Client: My target is a 2'-5' RNA ligase from Halobacteria: MTVIVGPTLPDPYSDRVETVWDDLVAAFGIDRYVNPYPHVTLYALDDVSDLQTVEDVVRDVAANHEPVPVHTDGIGVFPQNAVWLPVARSPELAALHRDVVAAVGDLGDAPVPFYDPARWFPHVGFALGLEDELTGEIVTYLLNYDFAWSFEFETIAITRPPEEGDEHELVAAVEL

The starting design is a 64-residue minibinder: SSDEYAYVIYIVPYDRENNIYLLYVYDADGDDSVEFPVISNDPKKIIDELQKQLKIIRKELEER

This is the structural model for those sequences.
Amino acid sequence: MTVIVGPTLPDPYSDRVETVWDDLVAAFGIDRYVNPYPHVTLYALDDVSDLQTVEDVVRDVAANHEPVPVHTDGIGVFPQNAVWLPVARSPELAALHRDVVAAVGDLGDAPVPFYDPARWFPHVGFALGLEDELTGEIVTYLLNYDFAWSFEFETIAITRPPEEGDEHELVAAVEL
Amino acid sequence: SSDEYAYVIYIVPYDRENNIYLLYVYDADGDDSVEFPVISNDPKKIIDELQKQLKIIRKELEER
């Protein structure tokens, strides 16, 4: 099974991300963002056979960290037409990321190399799978938002993508 | 997320009070600075540059 590990945004920033998702659906008629939990992905694992061990090691990592201060601003775009909110990689966030990768990295297969600490760009997803022309329109629309946010990550979510249906399952929420 | 990226395009406020934006391309594997960042108060110029860079990057990725 596939497993995603990452902290979720607290209120009111979680609500603000959900509002952006709803605004994009209303303005452009696109599908709402597939993961219903506003978050930053620290690591994703394919072919996980022991989900309980993933939960246990994430809880152990969390016990050694304080809530993580973060800052956001701007708009990021991947060439595959994904639009997202950049999250600054603070020393505290980088340390949490490194510890999570070290703890879970052998519990499944890495689907891609960009969760490696050397290549990781922390972000909150807004839209995926866009046509080329729509990407520019969405970025134009998002320029009207104020994304300069500061908050703390206090919870790490462990989620799994659906095998059927449209929603990710929340497996665990781990407090820092 | 299972998204892949070797390039990132950032659009950030450069001077929020005057609505000036900075667009730059970062190559995750190259460590090279963006060849030519664009700074403008005109959103259309920022988006035109975004579209230009997306086309260049996609063509490079397809030619592998």

How does it sit?

Consultant: The structures and binding outcomes here are all computed, with nothing measured. The binder's first strand pairs with a target strand, Ile9 and Ile11 making backbone hydrogen bonds to target Val77 and Ile75. Its side chains meet the target's aromatic patch of Phe78, Trp84 and Phe121, while the binder's second helix covers target Pro79 and Val139.

Client: Round one is L50W. Leu50, in that helix, rests against target Val77 and Val139. Should this count as a gain-of-binding variant?

Consultant: No, it is predicted to lose binding heavily. Trp50 keeps target Val77 but trades Val139 for Thr135 and Gly136, and binder Ile47 loses target Gly136 and Thr140. The bulky ring probably disturbs how the helix seats.

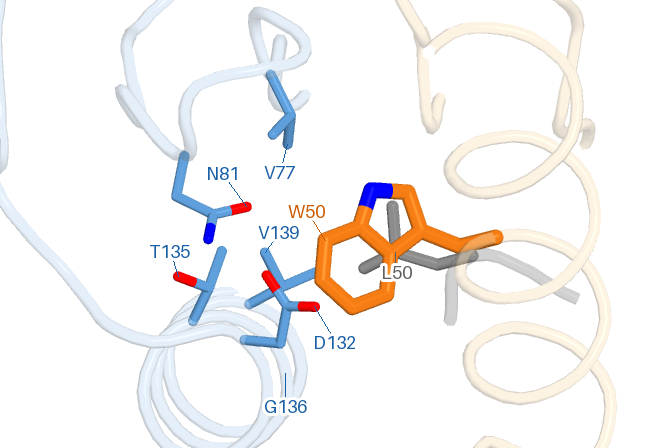
L50W near target Val77, Thr135, Gly136 and Val139, with the old side chain gray, the new one orange and target residues blue. Here and below, any dashes link polar atoms that lie close in one sampled model; a bond that most other predictions lack is treated as absent in the text.

Client: In V8K/I47V, first-strand Val8 sits on the aromatic patch, and second-helix Ile47 on target Gly136, Val139 and Thr140. Would this outcompete the running best?

Consultant: No, it is expected to lose by a wide margin. Lys8 still meets the patch, while Val47 lets go of target Val139. Burying a charge and thinning the helix's packing could both contribute.

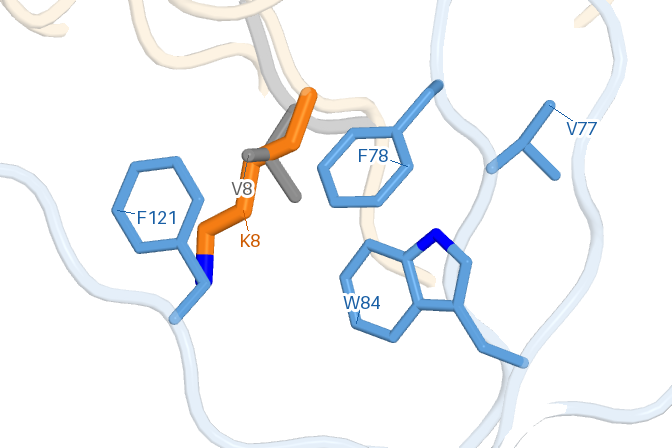
V8K beside target Phe78, Trp84 and Phe121.

Client: Y10R/I47S changes Ile47 again, plus first-strand Tyr10, which lies against target Trp84 and Pro86. Keep it or drop it?

Consultant: Drop it; predicted binding suffers. Arg10 retains only target Pro86 and Ser47 only target Gly136, although binder Ile11 picks up target Val139. Both mutations give up hydrophobic packing, so either may be responsible.

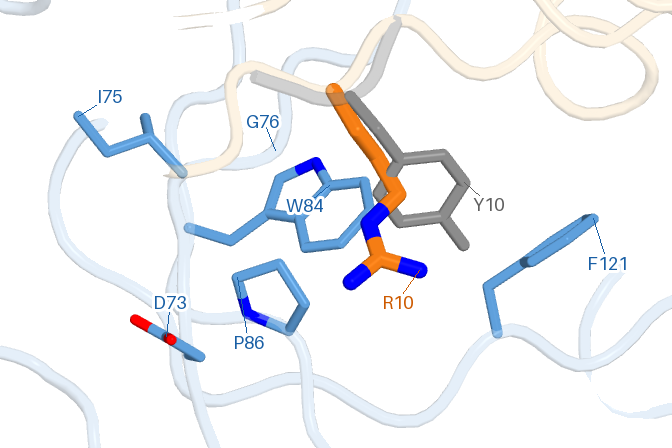
Y10R near target Trp84, Pro86 and Phe121.

Client: Ile9 pairs with target Val77, and second-helix Arg58 hydrogen-bonds to the backbone of target Pro79. Is binding better or worse after I9N/R58V?

Consultant: Far worse, by prediction. The binder cannot be placed reliably, so there are no new contacts to interpret. Asparagine may destabilize the pairing strand, and valine cannot make arginine's side-chain hydrogen bond.

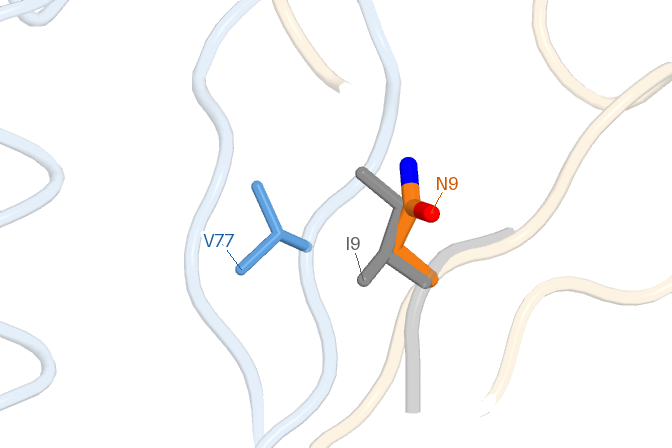
I9N with target Val77.

Client: D32E alters a loop residue, Asp32, that has no lasting contact with the target. Is that a gain-of-binding variant?

Consultant: No, the modelled effect is neutral. Glu32 also stays off the target and has the same charge. The starting design remains the running best.

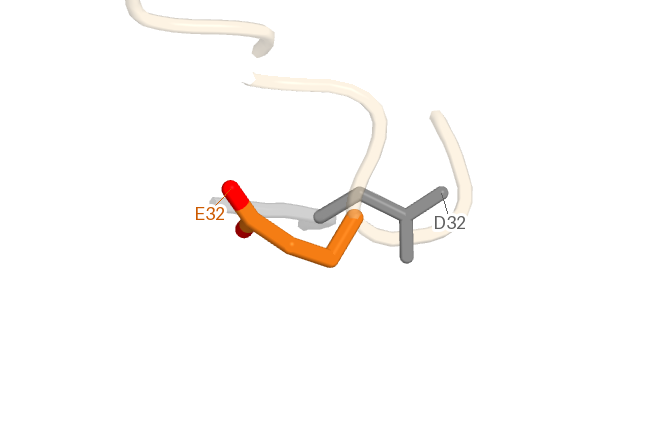
D32E, with no target residue near enough to show.

Client: Tyr7, in the first strand, only grazes target Phe78 and Pro79. Would Y7V outcompete the running best?

Consultant: Yes, the prediction is that it would, so Y7V is carried forward. Val7 brushes the same residues and target Phe121, which hardly explains the gain. Valine's preference for strands might steady this segment.

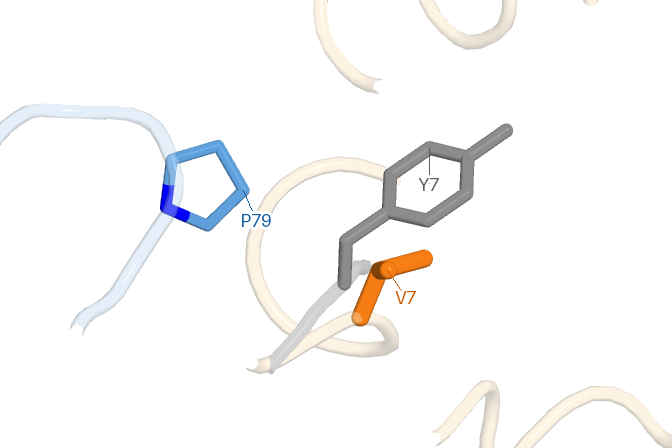
Y7V near target Pro79.

Client: On that background, V8R/L61I changes Val8 on the aromatic patch and second-helix Leu61, which touches target Pro79. Would you keep it?

Consultant: Drop it; computed binding suffers badly. Both new residues keep their partners, though binder Glu4 loses its backbone hydrogen bond to target Gln80. As with lysine, I suspect a long, charged side chain suits the patch poorly, but neither appears as a lone mutation.

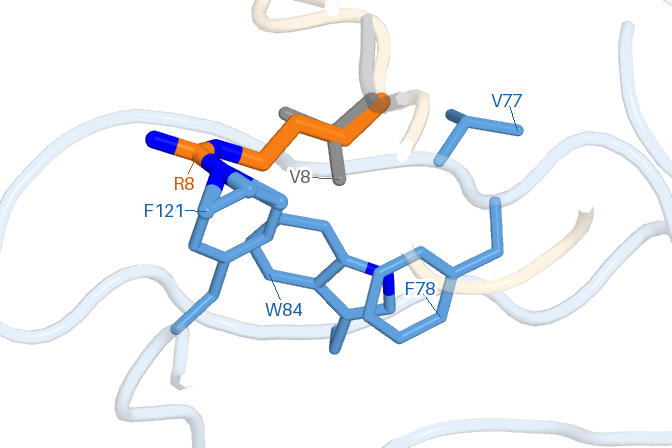
V8R beside target Phe78, Trp84 and Phe121.

Client: Arg16, in a binder loop, forms salt bridges with target Asp73 and Asp146. Better or worse after R16G?

Consultant: Worse, as modelled. Gly16 holds nothing on the target, and the binder shifts, rearranging its first helix's contacts. The salt bridges probably anchor this end of the interface.

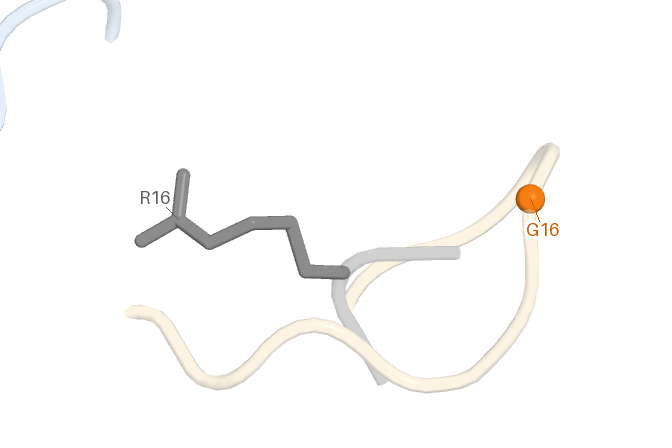
R16G, with the old binder overlaid on the new pose and no target residue close enough to draw.

Client: In Y5Q/P43T, first-helix Tyr5 leans on target Phe114, and second-helix Pro43 skims target Thr140 and Leu143. Does this gain binding?

Consultant: No, predicted binding is about the same, so the running best stands. Gln5 contacts target Phe78 and Phe114, and Thr43 settles on target Thr140 as binder Ile47 leaves it. Gains and losses may cancel.

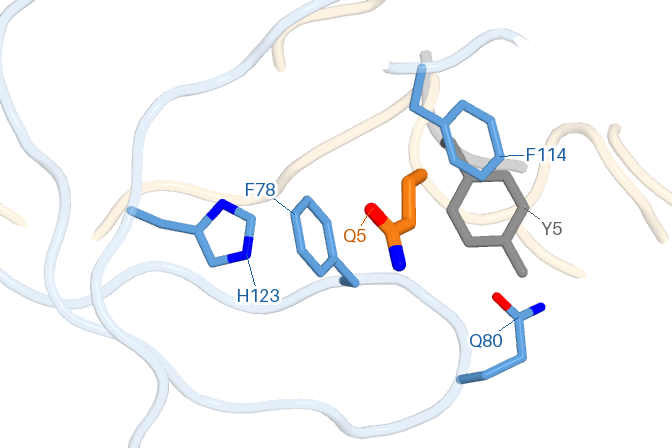
Y5Q near target Phe78, Gln80 and Phe114.

Client: R16K returns to the arginine bridging target Asp73 and Asp146. Would it outcompete the running best?

Consultant: Plausibly not; they are predicted to be evenly matched, and Arg16 stays. Lys16 keeps both salt bridges. Set beside glycine, this suggests that a positive charge reaching those aspartates is what matters.

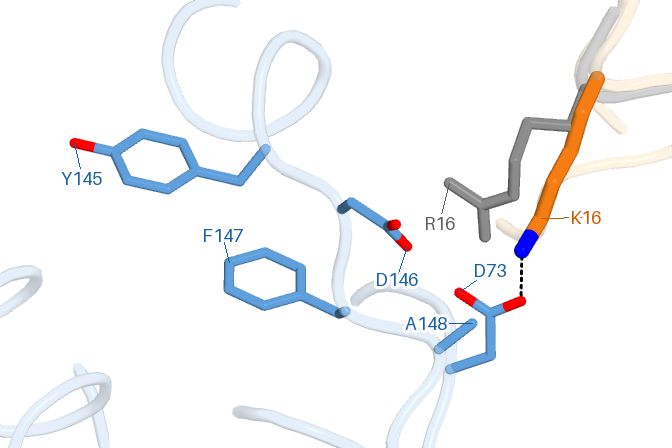
R16K with target Asp73 and Asp146.

Client: What about Y5Q alone, replacing the tyrosine against target Phe114? Keep or drop?

Consultant: Either way; expected binding doesn't shift, and Tyr5 stays. Gln5 still touches target Phe114, so that contact seems not to need a ring.

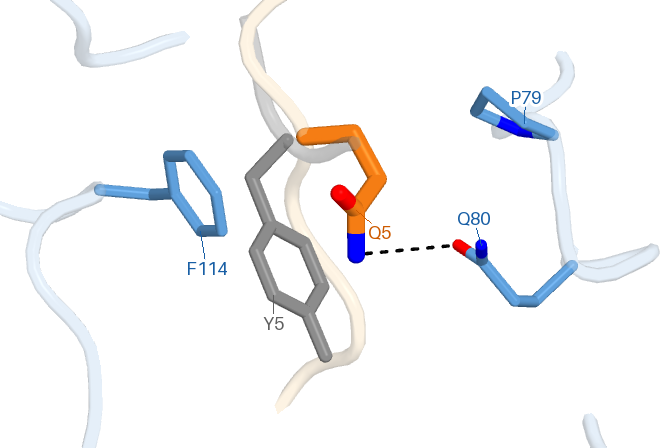
Y5Q near target Pro79, Gln80 and Phe114.

Client: First-helix Glu4 touches target Gln80 and makes a backbone hydrogen bond to it, while first-strand Pro13 rests on target Asp73. Better or worse after E4A/P13I?

Consultant: Worse, the prediction says. Ala4 only brushes target Phe114, and Ile13 target Gly74. The binder shifts, bringing Ile9 onto the aromatic patch while Val8 loses target Phe78. The strand seems to sit less well, though either mutation could cause that.

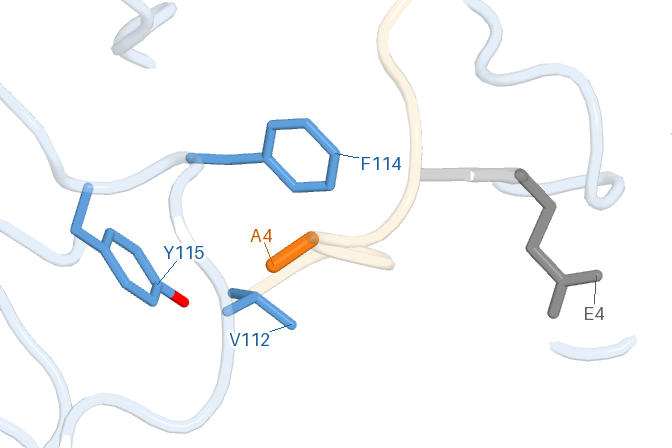
E4A near target Val112, Phe114 and Tyr115, with the old binder overlaid on the new pose.

Client: V8A/G30Q changes Val8 on the aromatic patch and Gly30, a loop residue with no stable target contact. Should this count as a gain-of-binding variant?

Consultant: Yes, it is predicted to gain binding, and both mutations join Y7V in the running best. Ala8 still meets the whole patch, binder Tyr10 now reaches target Phe121, and Gln30 stays off the target. A smaller residue may let the strand nestle closer, but an indirect effect of Gln30 cannot be excluded.

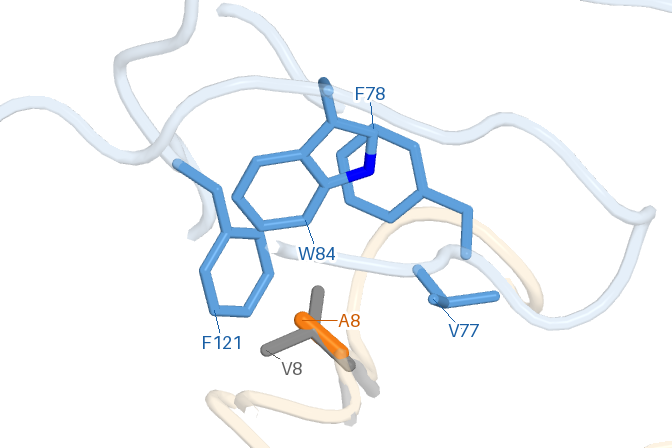
V8A beside target Phe78, Trp84 and Phe121.

Client: Tyr5 now contacts target Phe78 and Phe114 and hydrogen-bonds to target Gln80, while Ile11 pairs with target Ile75. Would Y5A/I11W outcompete the running best?

Consultant: No, it is expected to fall far behind. Trp11 keeps the pairing and adds target Val77, Val139 and Leu143, while Ala5 retains only target Phe114. Binder Tyr10 also loses target Phe121. The tryptophan may act as a wedge despite its extra contacts, or the alanine may give up too much packing.

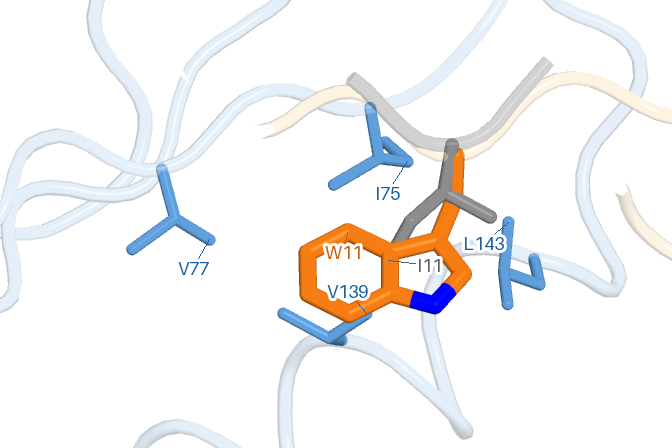
I11W among target Ile75, Val77, Val139 and Leu143.

Client: Y10F removes the hydroxyl from Tyr10, which lies against target Trp84, Pro86 and Phe121. Keep it or drop it?

Consultant: Either way; modelled binding holds level, and Tyr10 stays. Phe10 has the same partners, suggesting that the ring does the work.

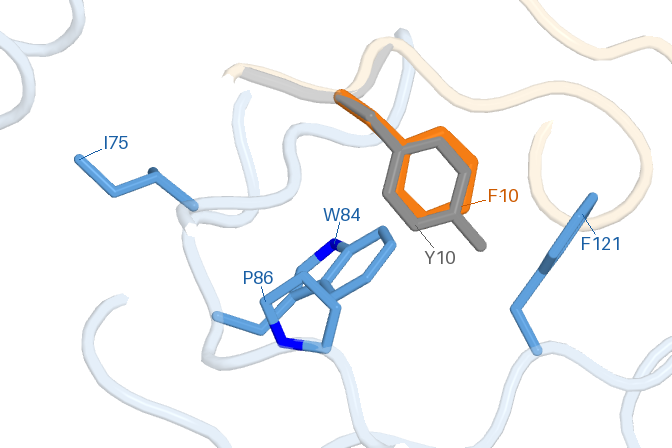
Y10F near target Trp84, Pro86 and Phe121.

Client: With Tyr5 touching target Phe78, Gln80 and Phe114 in this background, is binding better or worse after Y5Q?

Consultant: Neither; it is predicted to be similar, so the running best stands. Gln5 keeps both target phenylalanines and swaps Gln80 for Pro79. Binder Asp3 loses its salt bridge to target Arg119, while binder Glu4 gains a hydrogen bond to target Tyr115. This helix seems to have several comparable ways to sit.

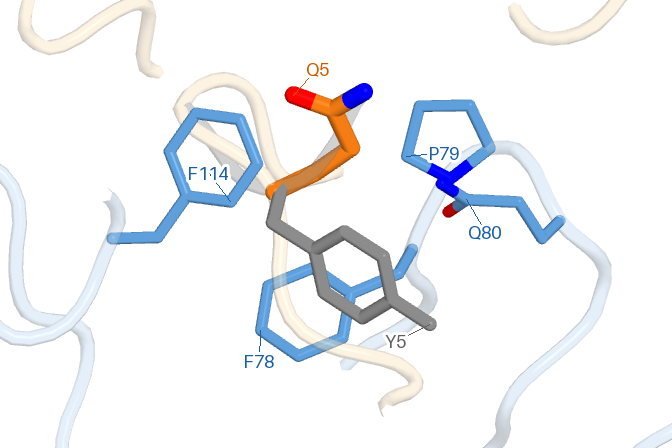
Y5Q near target Phe78, Pro79, Gln80 and Phe114.

Client: Which design comes out best overall?

Consultant: Y7V/V8A/G30Q, which has a confidently modelled interface and is predicted to bind better than the start: SSDEYAVAIYIVPYDRENNIYLLYVYDADQDDSVEFPVISNDPKKIIDELQKQLKIIRKELEER

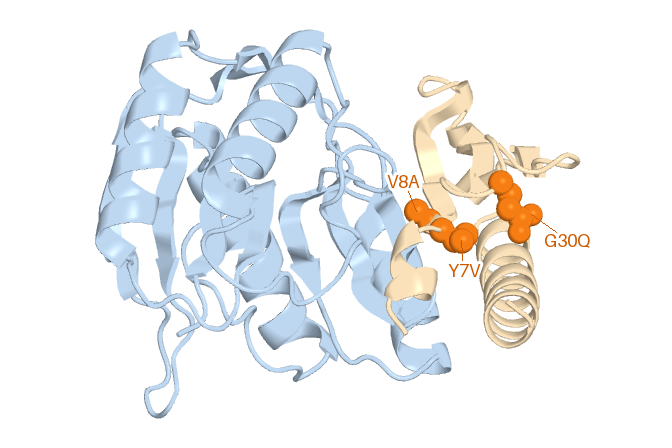
The whole final complex, with the target pale blue, the binder pale orange and the Y7V/V8A/G30Q side chains as orange spheres.

Client: So what does this target want from a binder?

Consultant: The predictions favor a strand paired with target Val77 and Ile75 through binder Ile9 and Ile11, with valine at position 7. Facing the aromatic patch, they favor a small nonpolar residue at binder position 8 and an aromatic ring at 10. Position 16 does well with arginine or lysine against target Asp73 and Asp146. On the second helix, they favor keeping aliphatic Ile47 and Leu50 against target Val139, and Arg58 by target Pro79. Binder position 5 accepts tyrosine or glutamine, and 32 either acidic residue.

They disfavor tryptophan at 50 and glycine at 16. Long positive side chains at 8 or 10, asparagine at 9, tryptophan at 11 and smaller residues at 47 also look worth avoiding, though that evidence comes only from paired mutations.